Designing a nanobody against a DUF1257 protein

The target is a DUF1257 domain-containing protein from Planctomycetota.

Target sequence: MSHLVNINIELKNTQTAIAACRRLGWKYEENQKIEYHDGSSATGLVIYIPEWQYPITITENGTVKGDNYNGSWGDPALLNKLRQAYGIEAARALMRRHTAPVVETQNQDGSVTLTVKY

Starting nanobody, numbered sequentially rather than by an antibody scheme: QVQLVESGGGLVQAGGSLRLSCAASGSISSFFFMGWYRQAPGKQREVVATSFSNGKIVYADSVKGRFTISRDNDKNTVDLQMNNLKPEDTADYYCRAVKVPRGRLPTSYWGQGTQVTVSS

Co-folded model of the target and the binder:
Amino acid sequence: MSHLVNINIELKNTQTAIAACRRLGWKYEENQKIEYHDGSSATGLVIYIPEWQYPITITENGTVKGDNYNGSWGDPALLNKLRQAYGIEAARALMRRHTAPVVETQNQDGSVTLTVKY
Amino acid sequence: QVQLVESGGGLVQAGGSLRLSCAASGSISSFFFMGWYRQAPGKQREVVATSFSNGKIVYADSVKGRFTISRDNDKNTVDLQMNNLKPEDTADYYCRAVKVPRGRLPTSYWGQGTQVTVSS
């Protein structure tokens, strides 16, 4: 069975991805190259997902590469946390551009609601 | 640090066999995986066979049933037995060993390669 190198999510803004890592407390390194199992490589923002054997790489065009061997080398559900954190940080960055104060509410289903406050 | 030296390549007729050997300068038990890769002229390097530290072995579809990877921890070698060789197997063959320390960048070590030519 071949390993998956491309992960089907996009994180186009590097600064937003870094902010997402900081929100989650996940280690990251910029401008690093990773060689994956299939011999391919990726260069960009490297994120160390907890319990994952291989870190993932966000390339310059926002594609995400990694190798979790169908979940054997890392719980793919953790990518959902990264996706959520990225979305939250993207929304917060947009609201800061418009100088809007924001309050976050984490709902019981795991979603997050951003409320503009005065 | 870790050096990998391949041997066993050469010229062989189609249908024949070769055994490649990869000798490591240190213990092979510390690698997350070791494997064999190949690169034919004008093509991308591809995985041929991988031996993982947990005992799992993976083969490329094109070599399943014909190639066998094995480890010898006492000799610190990883071998590739190649049977029923085809002209399409002609390539430079490279040994690779990978360490994946938790929370750090993976480290990949490559051998210099050994040439396999399969004549029709």

All structures and changes in binding described here are computed predictions, unconfirmed by measurement.

Step 1. The binder's Pro101, in CDR3, makes no stable contact with the target. What does Pro101 to Tyr do to the predicted strength of the complex?

Result: It strengthens it in the model, and this variant becomes the reference, the design that the next substitutions build on. Tyr101 makes no stable contact either, and the binder's Val100 loses a backbone hydrogen bond to target Gln53, so the contacts do not explain the gain.

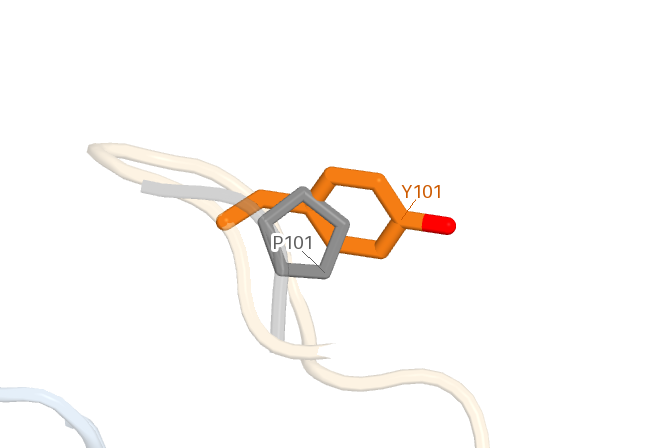
Pro101 to Tyr, with no target residue close enough to draw; in the close-ups, old side chains are gray, new ones orange and target residues blue. Dashes in these pictures mark polar contacts in a single prediction; the discussion ignores those that don't recur across predictions.

Step 2. The binder's Phe32, in CDR1, rests against target Gln53, Tyr54 and Trp73. Does Phe32 to Trp reduce the predicted affinity?

Result: Yes, a large reduction is predicted. Trp32 meets the same residues, leaving no clear cause for the drop.

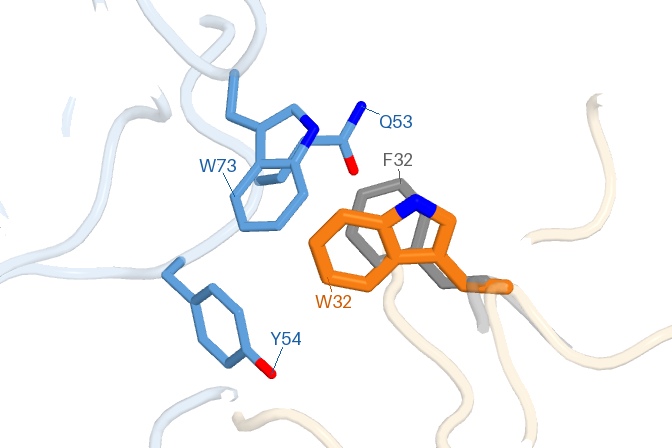
Phe32 to Trp beside target Gln53, Tyr54 and Trp73.

Step 3. The binder's Gly103, in CDR3, hydrogen-bonds through its backbone to target Lys27, while Phe31 (CDR1) and Thr107 (CDR3) have no lasting contacts. How does a variant with Phe31 to Leu, Gly103 to Asp and Thr107 to Ile compare with the reference?

Result: It probably underperforms by a wide margin. The binder cannot be placed reliably on the target, and this step cannot say which substitution is responsible.

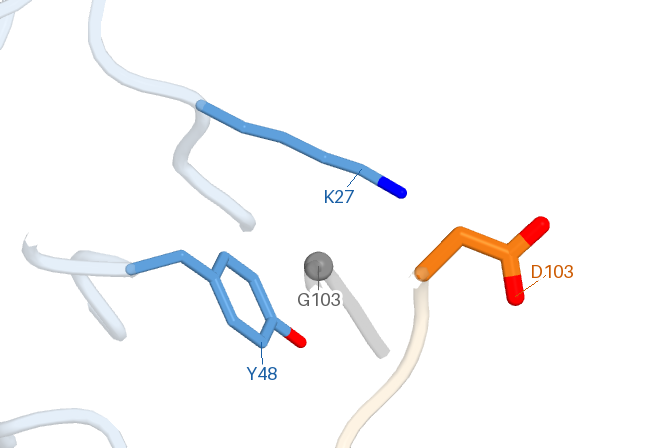
Gly103 to Asp, laid onto the earlier pose, with target Lys27 and Tyr48.

Step 4. The binder's Phe33 (CDR1) lies against target His37 and Tyr54. In CDR2, Thr50 touches and hydrogen-bonds to that histidine, and Val58 contacts target Met1. Which way does predicted affinity move with Phe33 to Ala, Thr50 to Val and Val58 to His?

Result: Downward. Ala33 and Val50 only graze target His37, and His58 only grazes Met1 and Ser2. The binder's Phe32 and Val98 move against the histidine and Val47 meets target Asp38, but Lys56 loses its hydrogen bond to target Tyr69. Removing a ring and a hydroxyl from around His37 may be the cost, though neither change is isolated.

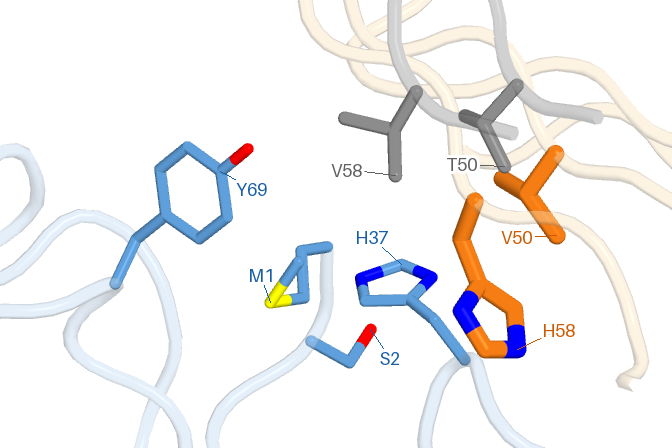
Val58 to His and Thr50 to Val, with target Met1, Ser2, His37 and Tyr69.

Step 5. The binder's Arg104, in CDR3, just brushes target Tyr48. Is the Arg104 to Leu variant predicted to bind more tightly than the reference?

Result: No, less tightly. Leu104 makes only glancing contact with target Lys27 and Tyr48. The binder's Phe52 gains contact with target His3, while Leu105 loses target Ile34. An exposed position like this may suit a charged arginine better than a hydrophobic leucine.

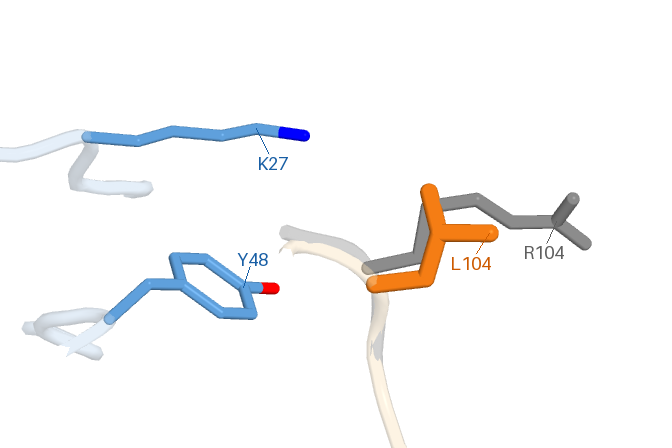
Arg104 to Leu near target Lys27 and Tyr48.

Step 6. The binder's Gly103 holds target Lys27 by a backbone hydrogen bond alone. What does Gly103 to Asn do to the modelled strength of the complex?

Result: It is predicted to strengthen it, and Asn103 joins Tyr101 in the reference. The hydrogen bond survives, and the asparagine also settles against the lysine. A neutral polar side chain may add contact here without disturbing the loop.

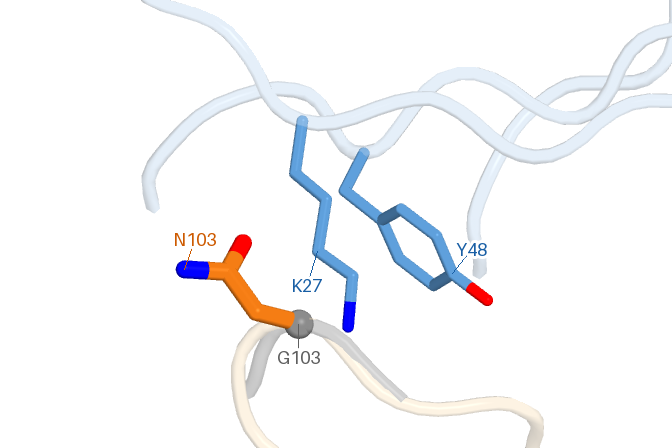
Gly103 to Asn with target Lys27 and Tyr48.

Step 7. In this reference, the binder's Phe32 still sits against target Gln53, Tyr54 and Trp73. Does Phe32 to Trp now reduce the computed affinity?

Result: Yes, the prediction falls, though less steeply than in step 2. Trp32 keeps the same partners, but the binder's Phe33 loses contact with target Tyr54. The larger ring may crowd its neighbours in this setting.

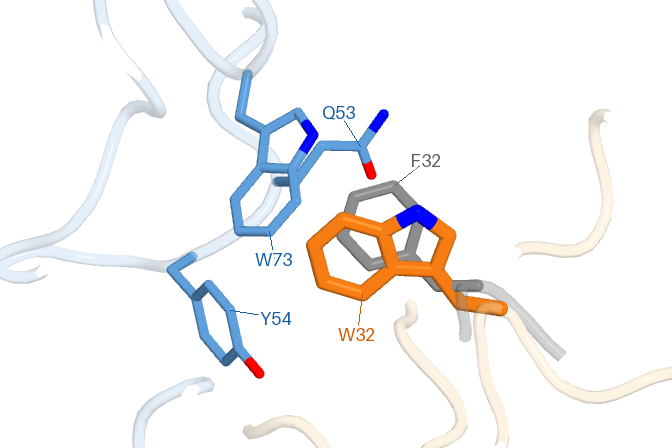
Phe32 to Trp with target Gln53, Tyr54 and Trp73.

Step 8. The binder's Arg104 still has only a light contact with target Tyr48. How does Arg104 to Glu fare against the reference?

Result: It probably underperforms, and by a lot. Glu104 skims target Lys27 and Tyr48 without forming a salt bridge. Since losing the positive charge hurts and reversing it hurts more, the loop may benefit from positive charge near acidic target residues such as Glu51.

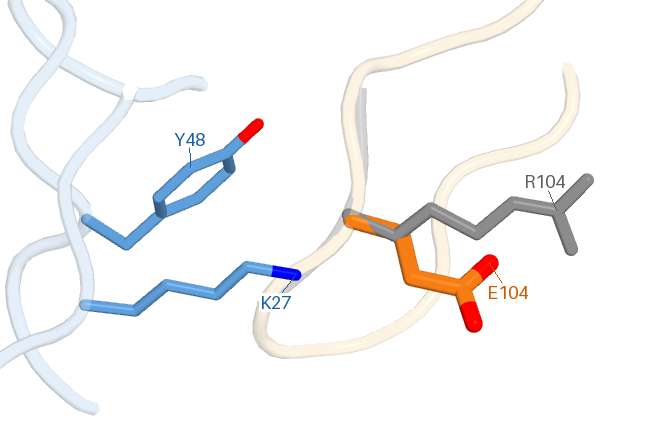
Arg104 to Glu near target Lys27 and Tyr48.

Step 9. The binder's Phe32 contacts target Gln53, Tyr54 and Trp73. In CDR3, Val98 grazes target Tyr54 and Thr107 has no stable partner. Which way does predicted affinity move with Phe32 to Trp, Val98 to Ala and Thr107 to Ile?

Result: Upward, and all three substitutions enter the reference. Trp32 keeps the same partners, while Ala98 and Ile107 make no lasting contact. The binder's Val100 regains its contact and backbone hydrogen bond with target Gln53, and Arg102 gains a hydrogen bond to the backbone of target Glu51.

There are losses too: binder Phe33 leaves target Tyr54, Arg96 gives up a salt bridge to target Glu35, and Asn103 no longer leans on target Lys27. The smaller Ala98 may make room for the tryptophan, which was unfavorable alone, but no single substitution can be credited.

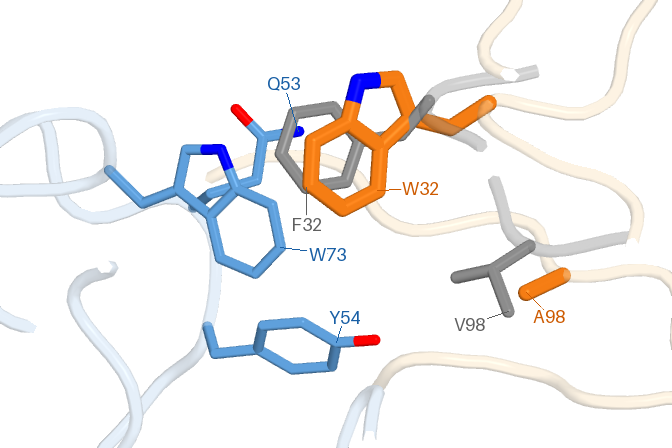
Phe32 to Trp and Val98 to Ala, with target Gln53, Tyr54 and Trp73.

Step 10. The binder's Val100, in CDR3, nestles against target Gln53 and Tyr54, with a backbone hydrogen bond to Gln53. Is the Val100 to Leu variant expected to bind more tightly than the reference?

Result: No, the prediction is far weaker. Leu100 hardly reaches Gln53. Along the loop, Arg102 loses its hydrogen bond to target Glu51, Asn103 its bond to target Lys27, and Leu105 its contact with target Glu29. The longer side chain probably keeps the loop from seating.

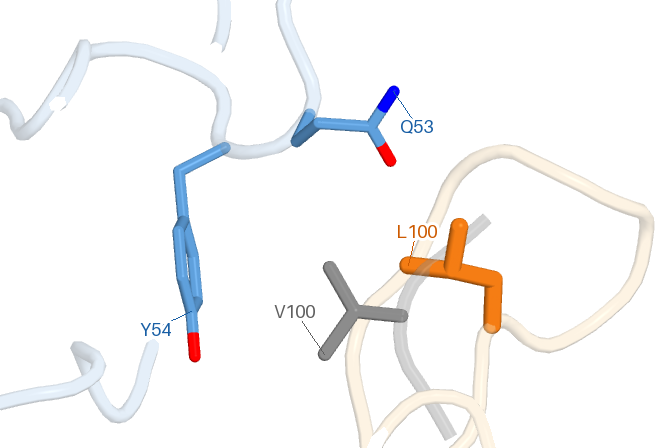
Val100 to Leu with target Gln53 and Tyr54.

Step 11. The reference keeps Val100 against target Gln53 and Tyr54. What does Val100 to Tyr do to the predicted strength of the complex?

Result: It weakens it greatly in the model. The binder changes position, and Tyr100 finds no stable contact. Its Arg102 loses both the hydrogen bond and the salt bridge to target Glu51, and Asn103 loses its bond to target Lys27. Again, the site seems too tight for more than valine's bulk.

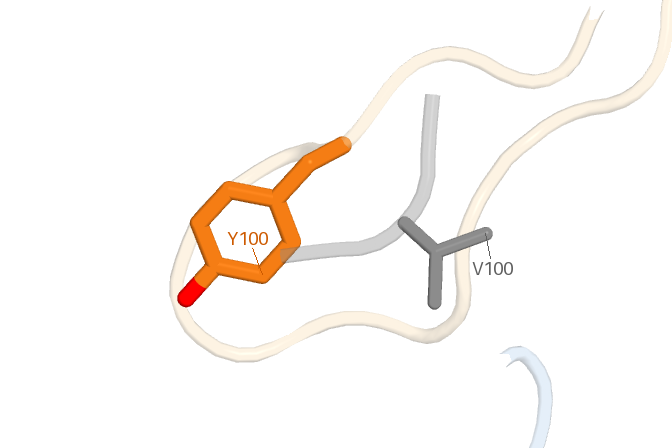
Val100 to Tyr, with the old binder laid onto the new pose and no target residue close enough to draw.

Step 12. The binder's Ser108, in CDR3, hydrogen-bonds to target Glu35. Does Ser108 to Arg reduce the predicted affinity?

Result: Yes, the computed drop is large, and no dependable binding position emerges. Arginine could pair with a glutamate in principle, but it is probably too long for a place that serine fits.

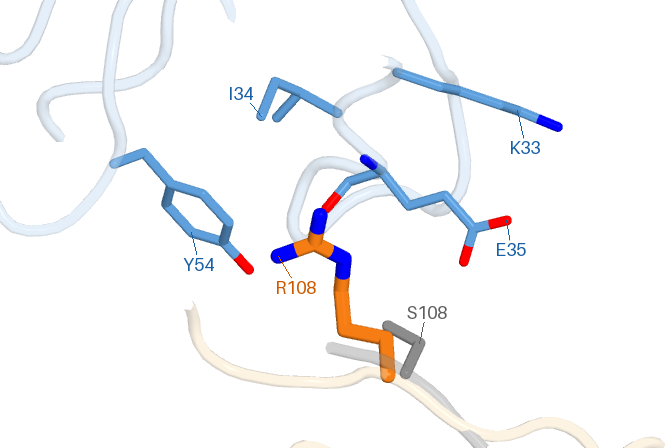
Ser108 to Arg, laid onto the earlier pose, with target Lys33, Ile34, Glu35 and Tyr54.

Step 13. The binder's Arg96, in CDR3, hydrogen-bonds to the backbone of target Glu35, Tyr36 and His37. Its Val58 brushes target Met1 and Tyr69, and Val100 holds target Gln53 and Tyr54. How does a variant with Val58 to Tyr, Arg96 to Leu and Val100 to Thr compare with the reference?

Result: It probably falls far short, and the model cannot place it with confidence. Leucine cannot make arginine's side-chain hydrogen bonds, but the other substitutions may contribute too.

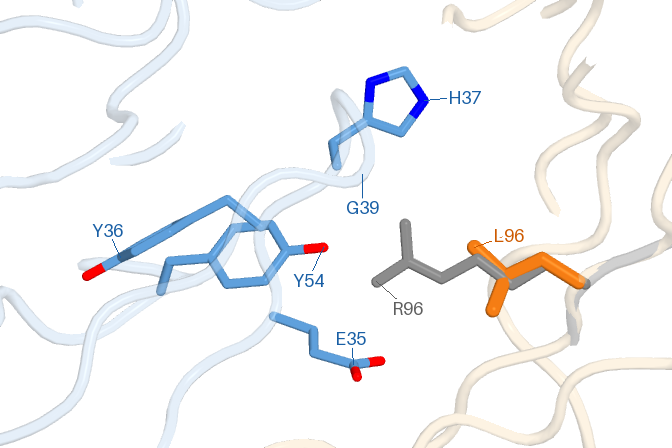
Arg96 to Leu, laid onto the earlier pose, with target Glu35, Tyr36, His37, Gly39 and Tyr54.

Step 14. The reference still has Arg96 bonded to the target backbone from Glu35 to His37. Which way does predicted affinity move with Arg96 to Leu alone?

Result: Sharply downward, again without a reliable placement. This substitution is enough to produce a failure like that of step 13, suggesting that the arginine's hydrogen bonds anchor the binder.

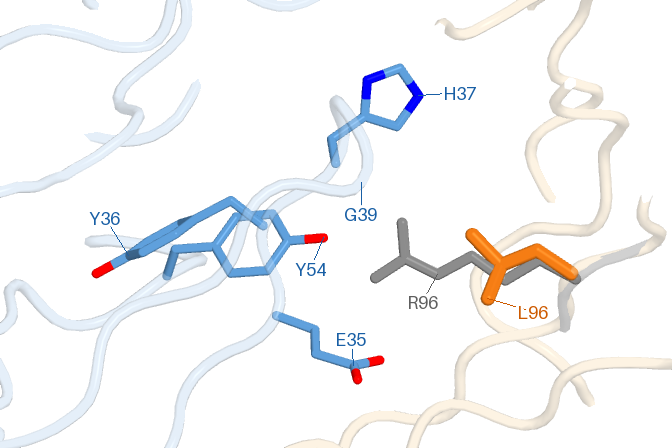
Arg96 to Leu alone, laid onto the earlier pose, with target Glu35, Tyr36, His37, Gly39 and Tyr54.

Step 15. The binder's Phe52, in CDR2, lies against target His37 and Trp73. Is the Phe52 to Val variant predicted to bind more tightly than the reference?

Result: No, much less tightly, and its position on the target becomes uncertain. Valine is probably too small to span these target rings as phenylalanine does.

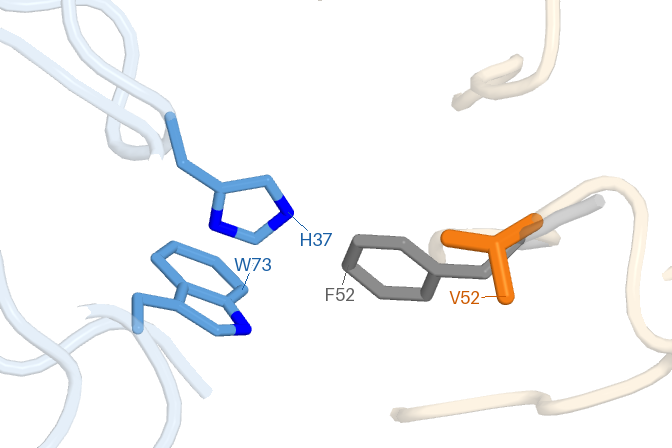
Phe52 to Val, laid onto the earlier pose, with target His37 and Trp73.

Step 16. The binder's Trp32 contacts target Gln53, Tyr54 and Trp73, Met34 (CDR1) has no stable partner, and Asn103 bonds through its backbone to target Lys27. What do Trp32 to Phe, Met34 to Val and Asn103 to Gly do to the predicted strength of the complex?

Result: Nothing notable, so the reference stays. Phe32 keeps Gln53 and Trp73, Gly103 keeps the backbone bond, and Val34 makes no lasting contact. The binder's Arg102 loses its salt bridge to target Glu51 but meets target Trp52, and Ser108 loses its bond to target Glu35. Trp32 and Asn103 may be dispensable here, or opposing effects may cancel.

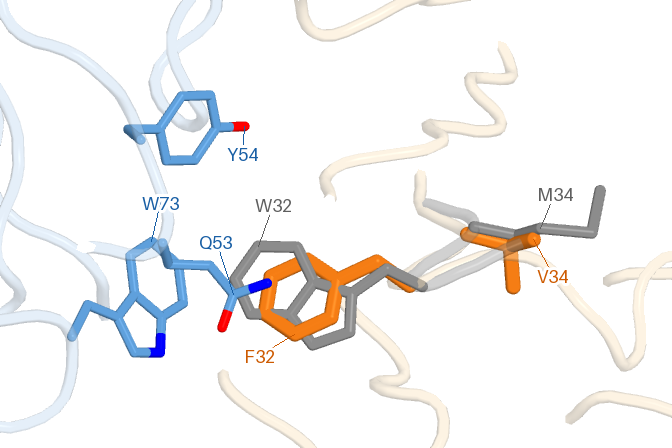
Trp32 to Phe and Met34 to Val, with target Gln53, Tyr54 and Trp73.

Step 17. The binder's Asn103 has its backbone hydrogen bond to target Lys27. Does Asn103 to Asp reduce the expected affinity?

Result: Yes, a steep fall is predicted. Asp103 keeps that bond, but the binder sits differently. Its Trp32 leaves target Tyr54, and Val100 and Arg102 lose hydrogen bonds to target Gln53 and Glu51, respectively. Aspartate is nearly asparagine's shape, so negative charge is the likely problem, consistent with steps 3 and 8.

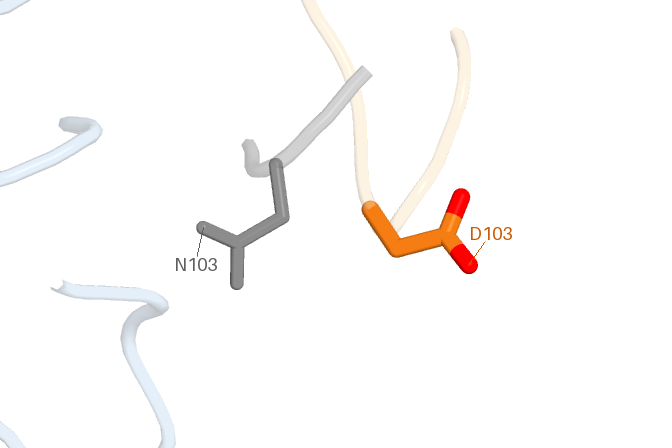
Asn103 to Asp, with the old binder laid onto the new pose and no target residue close enough to draw.

Step 18. The binder's Leu105, in CDR3, presses against target Glu29 and Gln32, and its backbone hydrogen-bonds to target Tyr48. How does Leu105 to Gly compare with the reference?

Result: It probably does far worse, with no trustworthy model of the complex. Glycine removes the side-chain contacts and may leave the loop too flexible to hold its backbone bond.

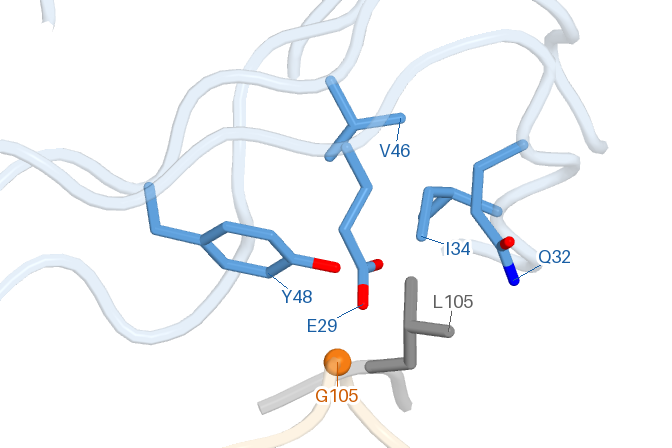
Leu105 to Gly, laid onto the earlier pose, with target Glu29, Gln32, Ile34, Val46 and Tyr48.

The best design overall comes from step 9 and carries Phe32 to Trp, Val98 to Ala, Pro101 to Tyr, Gly103 to Asn and Thr107 to Ile. It is predicted to bind far better than the starting nanobody, with a confidently modelled interface.

Final sequence: QVQLVESGGGLVQAGGSLRLSCAASGSISSFWFMGWYRQAPGKQREVVATSFSNGKIVYADSVKGRFTISRDNDKNTVDLQMNNLKPEDTADYYCRAAKVYRNRLPISYWGQGTQVTVSS

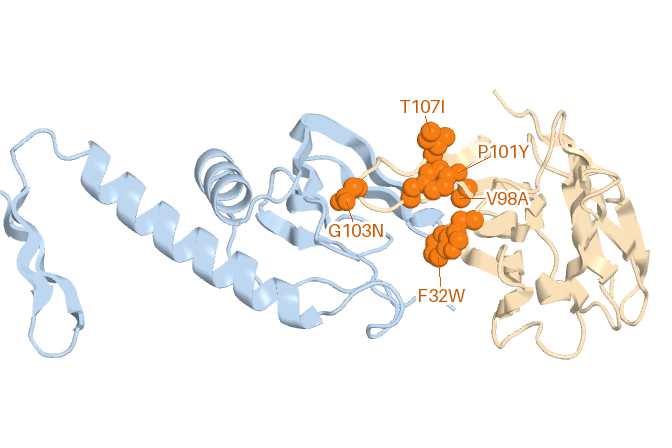
The final complex, with the target pale blue, the binder pale orange and side chains that differ from the start as orange spheres.

For this target, the predictions favor a binder that keeps Arg96 against the target backbone from Glu35 to His37, and an aromatic Phe52 across target His37 and Trp73. The binder's Phe33, Thr50 and framework Tyr37 also surround that histidine, while a small, polar Ser108 and framework Trp110 bond to target Glu35. Binder position 32 takes a ring against target Gln53, Tyr54 and Trp73, with tryptophan favored only alongside Ala98 and Ile107.

Along the binder's CDR3, the predictions favor a compact Val100 against target Gln53 and Tyr54, Tyr101 for reasons the contacts leave open, and Arg102 paired with target Glu51. They also favor a neutral residue such as asparagine at 103, arginine at 104 and a hydrophobic Leu105, followed by Pro106 against target Ile34, Tyr54 and Pro55. They disfavor extra bulk at binder positions 100 and 108, negative charge at 103 and 104, and cutting back the side chains at 52, 96 and 105.